The binder, a nanobody, covers a largely helical surface of a cupin-like domain-containing protein from Neoptera, where oily side chains lie among polar and charged ones.

Target sequence: MPQQLLRLFRPPEDCDMCRGLRQVDRIANISPANFKKRYTYSGHPVVVTDAMRNWTAQHVFDFRFLKTLYQQLPQAQQSQGCQLIATNSGFANLGEVFNGSQRSNPEPWHIGWRNCDERAAAILHQHYGRPYFLPPSSGERPRLEWIYLGSSGYRETMHIDMVNRPSWQAQLKGSKRWFLHPPPECYYQCESLEVTVEPGEISLSYRTTETKTAGHLAPCVFMDVDSTYLPGRPGHGV

Starting nanobody: QVQLVESGGGLVQAGGSLRLSCAASGSTISDKNMGWYRQAPGKQRELVAAISSEDSIGYADSVKGRFTLSRDNAKNTVYLQMNSLKPEDTAVYYCNVLPLPQYWGQGTQVTVSS

Structure prediction before any mutation:
């Protein structure tokens, strides 16, 4: 189905998810029950400011750490079926990212990959775990973590994510400014929002219909995890 | 190759303190990420504290506020100051490089009695 026909047949969003919102909530010390009640189904974006209180990742996950990890696991760099999202970089795989020169790149850049190597995953998971504010999963999650590195000044193009469940993004190094725009059918009912996510914070948003973009305020390392344990829009069994 | 030797463990009563040392030789540690691990009998080895090459320090929740990690680059040594010790801190303690530990040393035994 061509993309334009899919847009014509998409059901209109319920604008209650953004009506009246003037800011992205910033919260700390929230119970999983209250988080589920207030944010899991409302569609409201939120930043949890103390999200990494039990993690070492925000202190040790930098470019050197990731380079050393993957250089010492060369098969994880090349042939493991890991996806490489190369933007403004020209890199074909993780080997080119970590084994190539650290030559200064005058253009802002951003690269992301999903880690699929079990040995790398075991090392990474020593430094982070399940965010404290998320409810227990009904089953074990696959290891579907995305890791991103970016230079300062990089800006993602505004886009709509078509994922039908919320995701969370852990900001480990640097700061990232987000601009969230309502879906087109909600332009007269909702305001655009802006929020800066700082190191140590986790942001959660629904990605089904919100148009969003982001800019790096400093060199960034962050993780993005599709949350298979949070149900999609209301109407699912919860 | 960096050779790491742990020391400073011992027997201590609950509420007591110990200072562990991780002396490195064969290579400098000033540009390395370092971590302290512990392994209690029948349990997996776990990371309790880590220091980045830029001296950013993180702690596992079970030890935060009680343990203090530091690095002395002139002595090529990493220290773990352990205060307010509890019986559940009883373990063999190891240091290693991050992200991928090299061969594990003998470690140093810490035993906390009630």
């Amino acid at each position: 189905m061509p993309q334009q026909l899919l847009r014509l047949f998409r059901p209109p969003e319920d604008c209650d998810m953004c009506r009246g919102l003037r800011q992205v909530d910033r919260i700390a010390n929230i119970s999983p029950a209250n988080f589920k009640k207030r944010y899991t189904y409302s569609g409201h974006p939120v930043v949890v400011t103390d999200a990494m209180r039990n993690w070492t990742a925000q202190h040790v996950f930098d470019f050197r750490f990731l380079k050393t990890l993957y250089q010492q696991l060369p098969q994880a760099q090349q042939s493991q079926g890991c996806q490489l999202i190369a933007t403004n970089s020209g890199f074909a795989n993780l080997g080119e990212v970590f084994n190539g020169s650290q030559r200064s790149n005058p253009e802002p850049w951003h690269i992301g990959w999903r880690n699929c190597d079990e040995r790398a995953a075991a090392i990474l998971h020593q430094h982070y775990g399940r965010p404290y504010f998320l409810p227990p999963s009904s089953g074990e999650r696959p290891r579907l973590e995305w890791i991103y590195l970016g230079s300062s000044g990089y800006r993602e193009t505004m886009h709509i994510d078509m994922v039908n469940r919320p995701s969370w993004q852990a900001q480990l190094k640097g700061s990232k400014r987000w601009f969230l725009h309502p879906p087109p059918e909600c332009y007269y009912q909702c305001e655009s929002l802006e929020v800066t996510v700082e190191p140590g914070e986790i942001s959660l948003s629904y990605r089904t219909t919100e148009t969003k973009t982001a800019g790096h305020l400093a060199p960034c390392v962050f993780m993005d995890v599709d949350s298979t344990y949070l149900p999609g829009r209301p109407g699912h069994g919860v | 190759q960096v050779q790491l030797v742990e020391s400073g463990g011992g027997l201590v009563q609950a509420g007591g303190s110990l200072r562990l040392s991780c002396a490195a030789s064969g290579s400098t540690i000033s540009d390395k990420n370092m971590g302290w691990y512990r392994q209690a009998p029948g349990k997996q080895r776990e990371l309790v504290a880590a220091i980045s090459s830029e001296d950013s320090i993180g702690y596992a929740d079970s030890v935060k506020g009680r343990f203090t990690l530091s690095r002395d680059n002139a002595k090529n040594t990493v220290y773990l100051q352990m205060n307010s010790l509890k019986p559940e801190d009883t373990a063999v303690y190891y240091c290693n490089v991050l992200p991928l530990p090299q061969y594990w040393g003998q470690g140093t035994q810490v035993t906390v009695s009630s």

Residues are numbered sequentially along each chain, not by an antibody scheme. All structures and binding effects described here come from computer prediction, not from experiments. Each variant is compared with the baseline, the best design up to that point.

## S56→H and P99→L

The binder's S56, in CDR2, hydrogen-bonds to and rests against the target's H59. Its P99, in CDR3, lies on the target's F65, T68 and L69. What do S56→H and P99→L together do to affinity?

They lower predicted affinity sharply. The variant finds no reliable placement on the target. Both swaps add bulk at existing contacts, so crowding is plausible, but neither can be singled out.

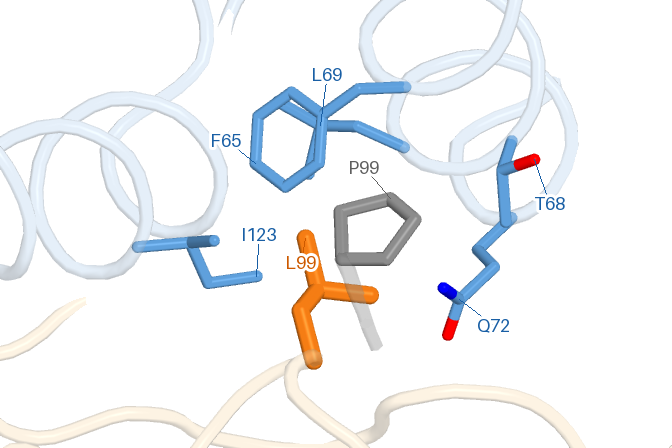
P99→L is shown near the target's F65, T68 and L69, with the old side chain gray, the new one orange and target residues blue. Throughout, dashed lines are the polar contacts of just the one model drawn; the text follows the consensus of the predictions, so the two can differ.

## N33→D and A50→G

The binder's N33, in CDR1, grazes the target's V60, D62 and F65, while A50 in CDR2 just reaches V60. Is binding impaired by N33→D with A50→G?

Yes, predicted binding is badly impaired, and no convincing pose emerges. The new aspartate might be repelled by the target's D62, or glycine might make CDR2 too flexible.

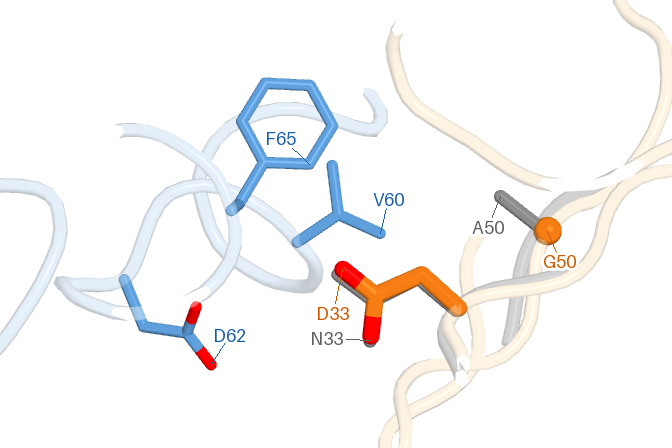
N33→D and A50→G are shown with the target's V60, D62 and F65.

## P101→L

The binder's P101, in CDR3, makes no lasting contact with the target. With P101→L, is binding tightened or loosened?

Tightened, by the look of the model. Leucine settles against the target's T68, L69 and Q72, probably burying helix surface that proline cannot reach. This variant becomes the baseline.

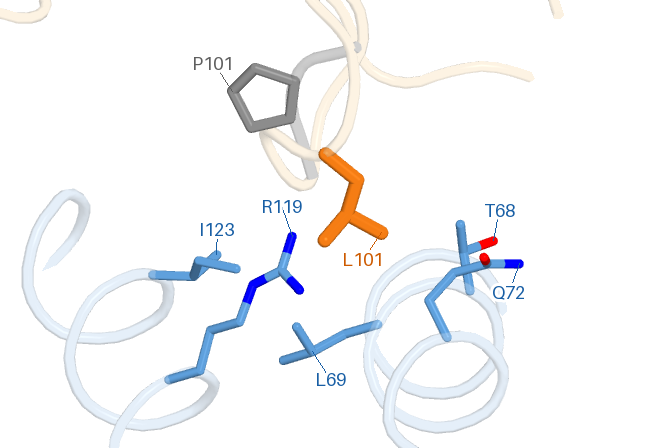
P101→L is shown with the target's T68, L69 and Q72.

## N33→T and S56→D

In this baseline, the binder's N33 hydrogen-bonds to the backbone of the target's V60, and S56 still holds the target's H59. What do N33→T and S56→D do to affinity?

They raise predicted affinity. D56 keeps the hydrogen bond and packing with H59 and adds a salt bridge to the target's K173. T33 gives up the backbone bond and only brushes V60 and F65. The new charge pair is the likelier source of the gain, though this variant cannot separate the swaps. Both are carried forward.

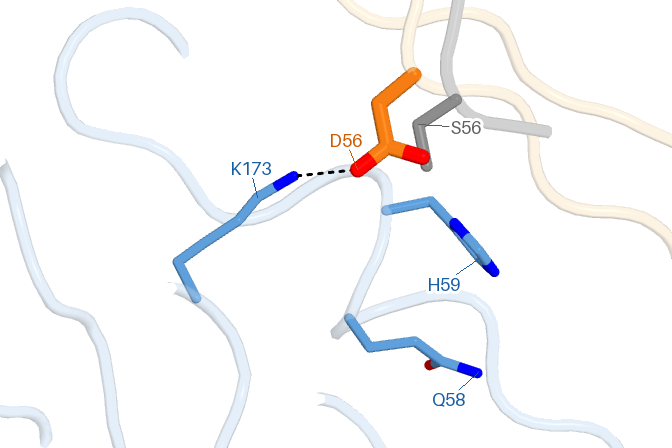
S56→D is shown with the target's Q58, H59 and K173.

## P99→I

The binder's P99 still rests on the target's F65, T68 and L69. Is binding impaired by P99→I?

Yes, severely, according to the prediction. Isoleucine touches the same residues, so its own contacts do not explain the drop. Elsewhere, the binder's D31 loses a salt bridge to the target's R64, and L101 leaves the target's Q72. The longer side chain may nudge the loops out of place. The baseline keeps proline.

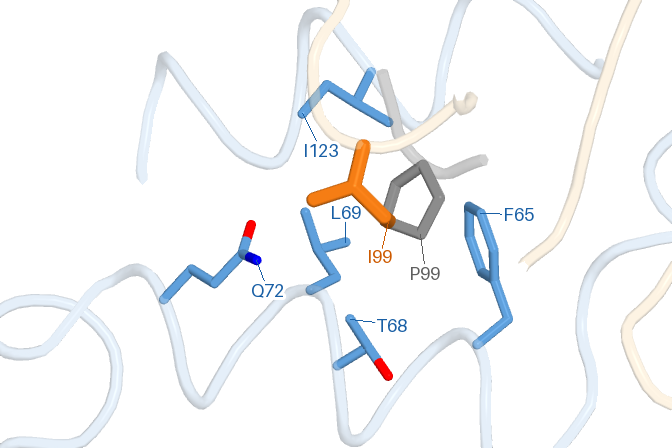
P99→I is shown with the target's F65, T68, L69 and Q72.

## G58→A and L98→V

The binder's G58, in CDR2, skims the target's H59, and L98, in CDR3, leans on the target's F65. With G58→A and L98→V, is binding tightened or loosened?

Greatly loosened, the model suggests. A58 meets the target's T56 and H59, and V98 still reaches F65. However, the binder's D61 loses its hydrogen bond to the target's N54 backbone, and L101 slips off Q72. A side chain at 58 may act as a wedge, or valine may seat CDR3 less well.

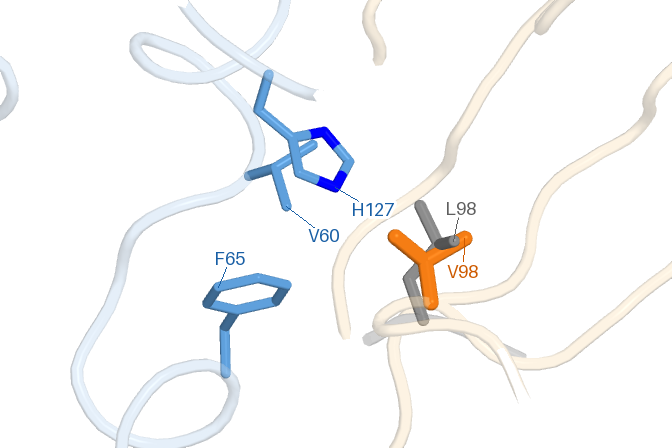
L98→V is shown with the target's V60, F65 and H127.

## T33→Y and P99→T

The binder's T33 has only glancing contact with the target's V60 and F65, while P99 sits on F65, T68 and L69. What do T33→Y and P99→T do to affinity?

They raise it in the prediction. Y33 spreads over the target's D62, R64 and F65, hydrogen-bonding to D62 and the F65 backbone. T99 stays on F65 and T68 and gains a backbone hydrogen bond with Q72. The binder's framework residue Y37 also comes to rest on the target's Q126. Either swap could be responsible, since tyrosine offers a broad ring and threonine a compact, polar shape. Both enter the baseline.

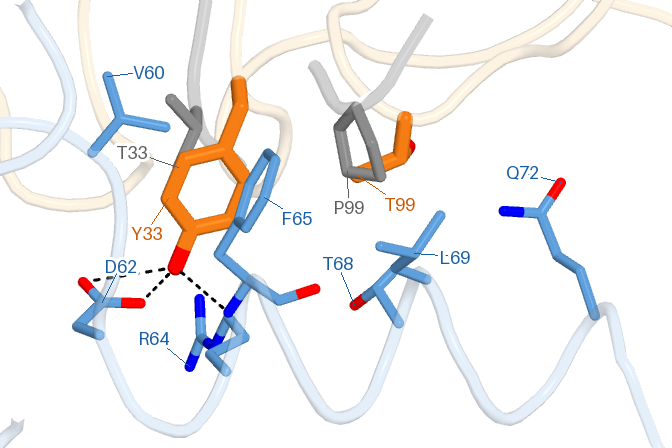
T33→Y and P99→T are shown with the target's D62, R64, F65, T68 and Q72.

## Y33→A

The binder's Y33 covers the target's D62, R64 and F65 and is hydrogen-bonded there. Is binding impaired by Y33→A?

No, predicted binding is essentially preserved. Alanine retains only the contact with F65, while the binder's T99 picks up the target's L69. Tyrosine's extensive contacts therefore seem dispensable, which points to threonine at 99 as the likelier cause of the preceding gain. With no improvement, the baseline keeps Y33.

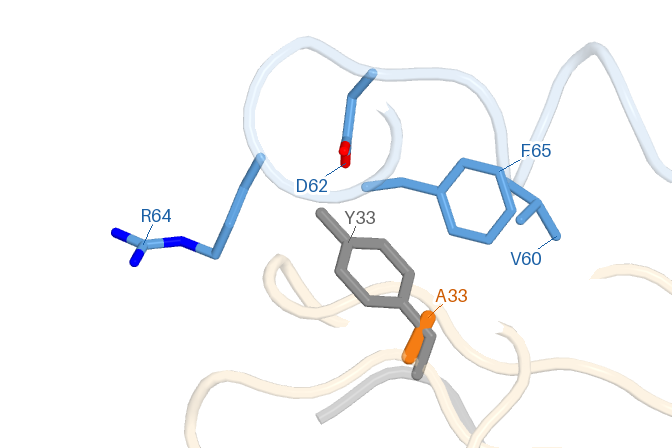
Y33→A is shown with the target's D62, R64 and F65.

## A50→Y and G58→N

The binder's A50 rests on the target's T56, and G58 lightly touches T56 and H59. With A50→Y and G58→N, is binding tightened or loosened?

Much loosened, going by the model, and the binder changes position. Y50 hydrogen-bonds to the target's H59 backbone and lies against V60, while N58 finds no steady partner. The binder's Y37 loses its hold on the target's Q126. There is probably too little room for this added bulk in the baseline pose.

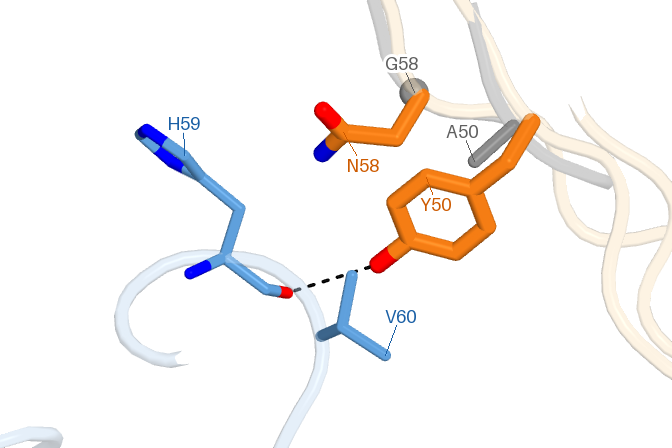
A50→Y and G58→N are shown with the target's H59 and V60.

## D56→G

The binder's D56 hydrogen-bonds to and presses against the target's H59, and it pairs with the target's K173. What does D56→G do to affinity?

It lowers predicted affinity steeply. Glycine scarcely reaches H59, and both the hydrogen bond and the salt bridge vanish. Because this swap is made alone, it is good evidence that the aspartate is an anchor, though glycine's flexibility may add to the cost.

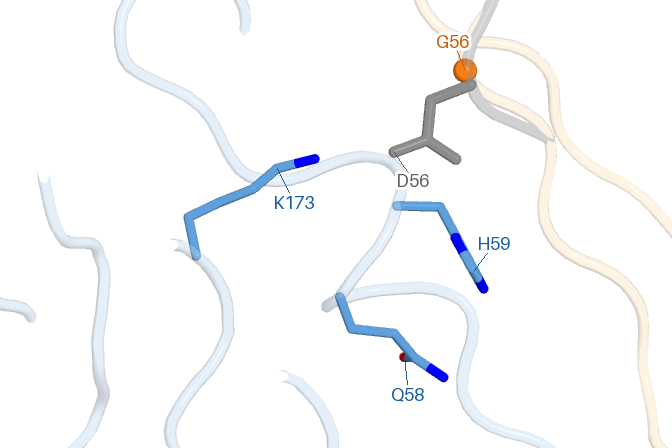
D56→G is shown with the target's Q58, H59 and K173.

## D56→K

The baseline's D56 again links the target's H59 and K173. Is binding impaired by D56→K?

Yes, heavily in the prediction, which yields no dependable pose. Lysine cannot accept a hydrogen bond as aspartate does, and its positive charge is probably repelled by K173.

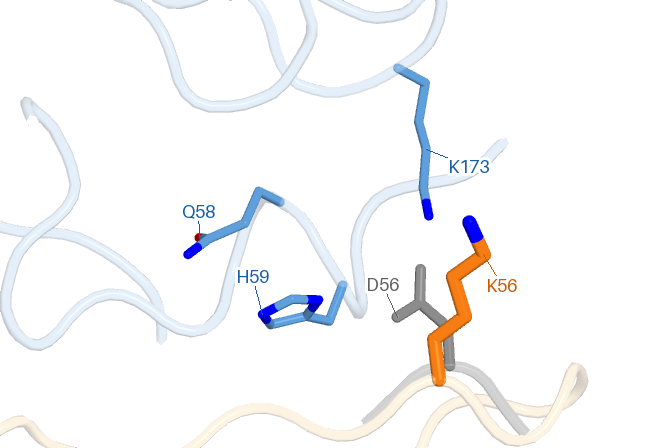
D56→K is shown with the target's Q58, H59 and K173.

## D56→L and G58→Q

The binder's D56 engages the target's H59 and K173, and nearby G58 grazes T56 and H59. With D56→L and G58→Q, is binding tightened or loosened?

Loosened considerably, as modelled. The pose shifts, leaving L56 against the target's R64 while Q58 lies on H59 and hydrogen-bonds to its backbone. The binder's Y37 loses its hydrogen bond to the target's Q126. Leucine cannot supply aspartate's polar bonds, and glutamine may crowd the site. Every variant that enlarges 58 fares poorly, although each also carries another swap.

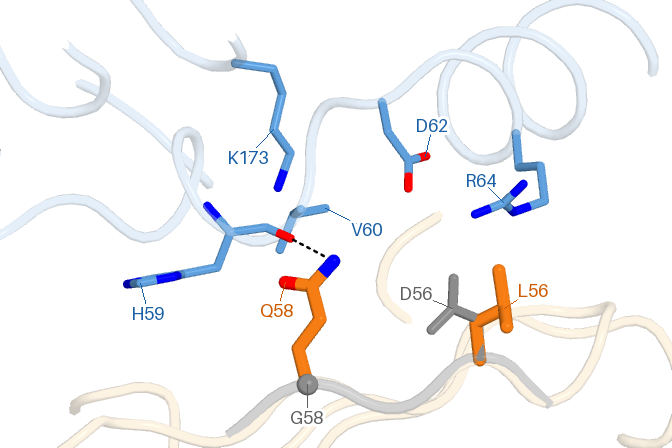
D56→L and G58→Q are shown with the target's H59, R64 and K173.

## L98→V and L100→F

In CDR3, the binder's L98 now lies against the target's V60 and H127, and L100 brushes Q72 and I123. What do L98→V and L100→F do to affinity?

They reduce predicted affinity by a wide margin. F100 gains packing on the target's L69 and Q72, but V98 keeps only H127. The binder's T99 loses its backbone bond with Q72, and L101 leaves I123. The ring may displace its neighbours, or valine may be too short. Neither swap is isolated, so the baseline's leucines stay without a clear verdict on either.

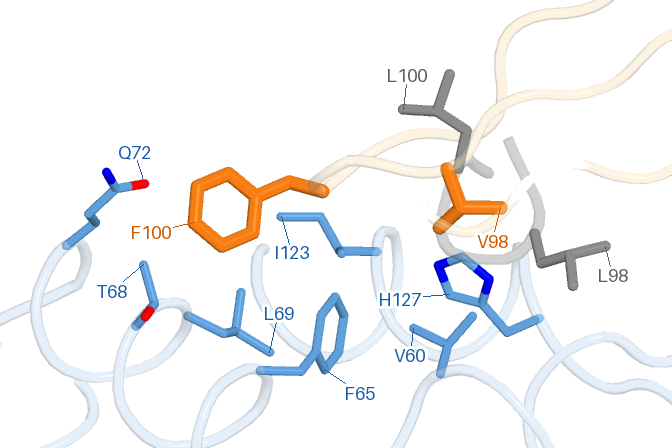
L98→V and L100→F are shown with the target's V60, L69, Q72, I123 and H127.

## Y33→K and D56→S

The binder's Y33 lies across the target's D62, R64 and F65, while D56 holds H59 and K173. Is binding impaired by Y33→K with D56→S?

Yes, predicted binding falls drastically, with no credible pose. Serine forfeits the salt bridge, yet the starting design docks with serine there, so lysine may share the blame. Its charge could be unwelcome near the target's R64 and oily F65, despite the nearby D62.

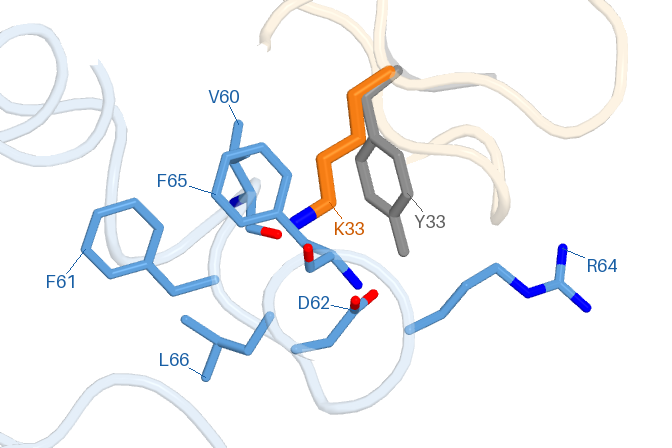
Y33→K is shown with the target's V60, D62, R64 and F65.

## What the predictions favor

The best design carries N33→Y, S56→D, P99→T and P101→L. It has a confidently modelled interface and is predicted to bind far better than the starting nanobody.

Final sequence: QVQLVESGGGLVQAGGSLRLSCAASGSTISDKYMGWYRQAPGKQRELVAAISSEDDIGYADSVKGRFTLSRDNAKNTVYLQMNSLKPEDTAVYYCNVLTLLQYWGQGTQVTVSS

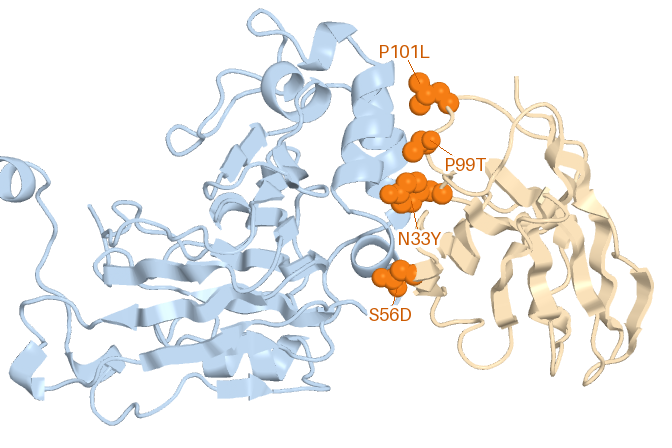
The whole final complex is shown with the target pale blue, the binder pale orange and the side chains that differ from the start as orange spheres.

In CDR2, the predictions favor aspartate at 56, bonded to the target's H59 and K173, with I57 adding a backbone hydrogen bond to H59. Glycine and lysine at 56 are each costly alone. Keeping A50 and G58 looks safest, although they were only changed in paired swaps.

In CDR3, the models prefer a compact threonine at 99, against the target's F65, T68 and Q72, and disfavor isoleucine there. Leucine suits 101, where it finishes on the target's R119 and I123. Leucine at 98 covers V60 and H127, and both variants with valine there fare poorly.

Position 33 accepts tyrosine or alanine about equally, while variants with a charge there fail to dock reliably, subject to the same caveat about paired swaps. The binder's framework completes the interface, with Y37 on the target's Q126, L47 on T56 and D61 on N54. Overall, the predictions favor an acidic anchor in CDR2 and moderate-sized side chains along the helices, and they argue against bulk that dislodges contacts already in place.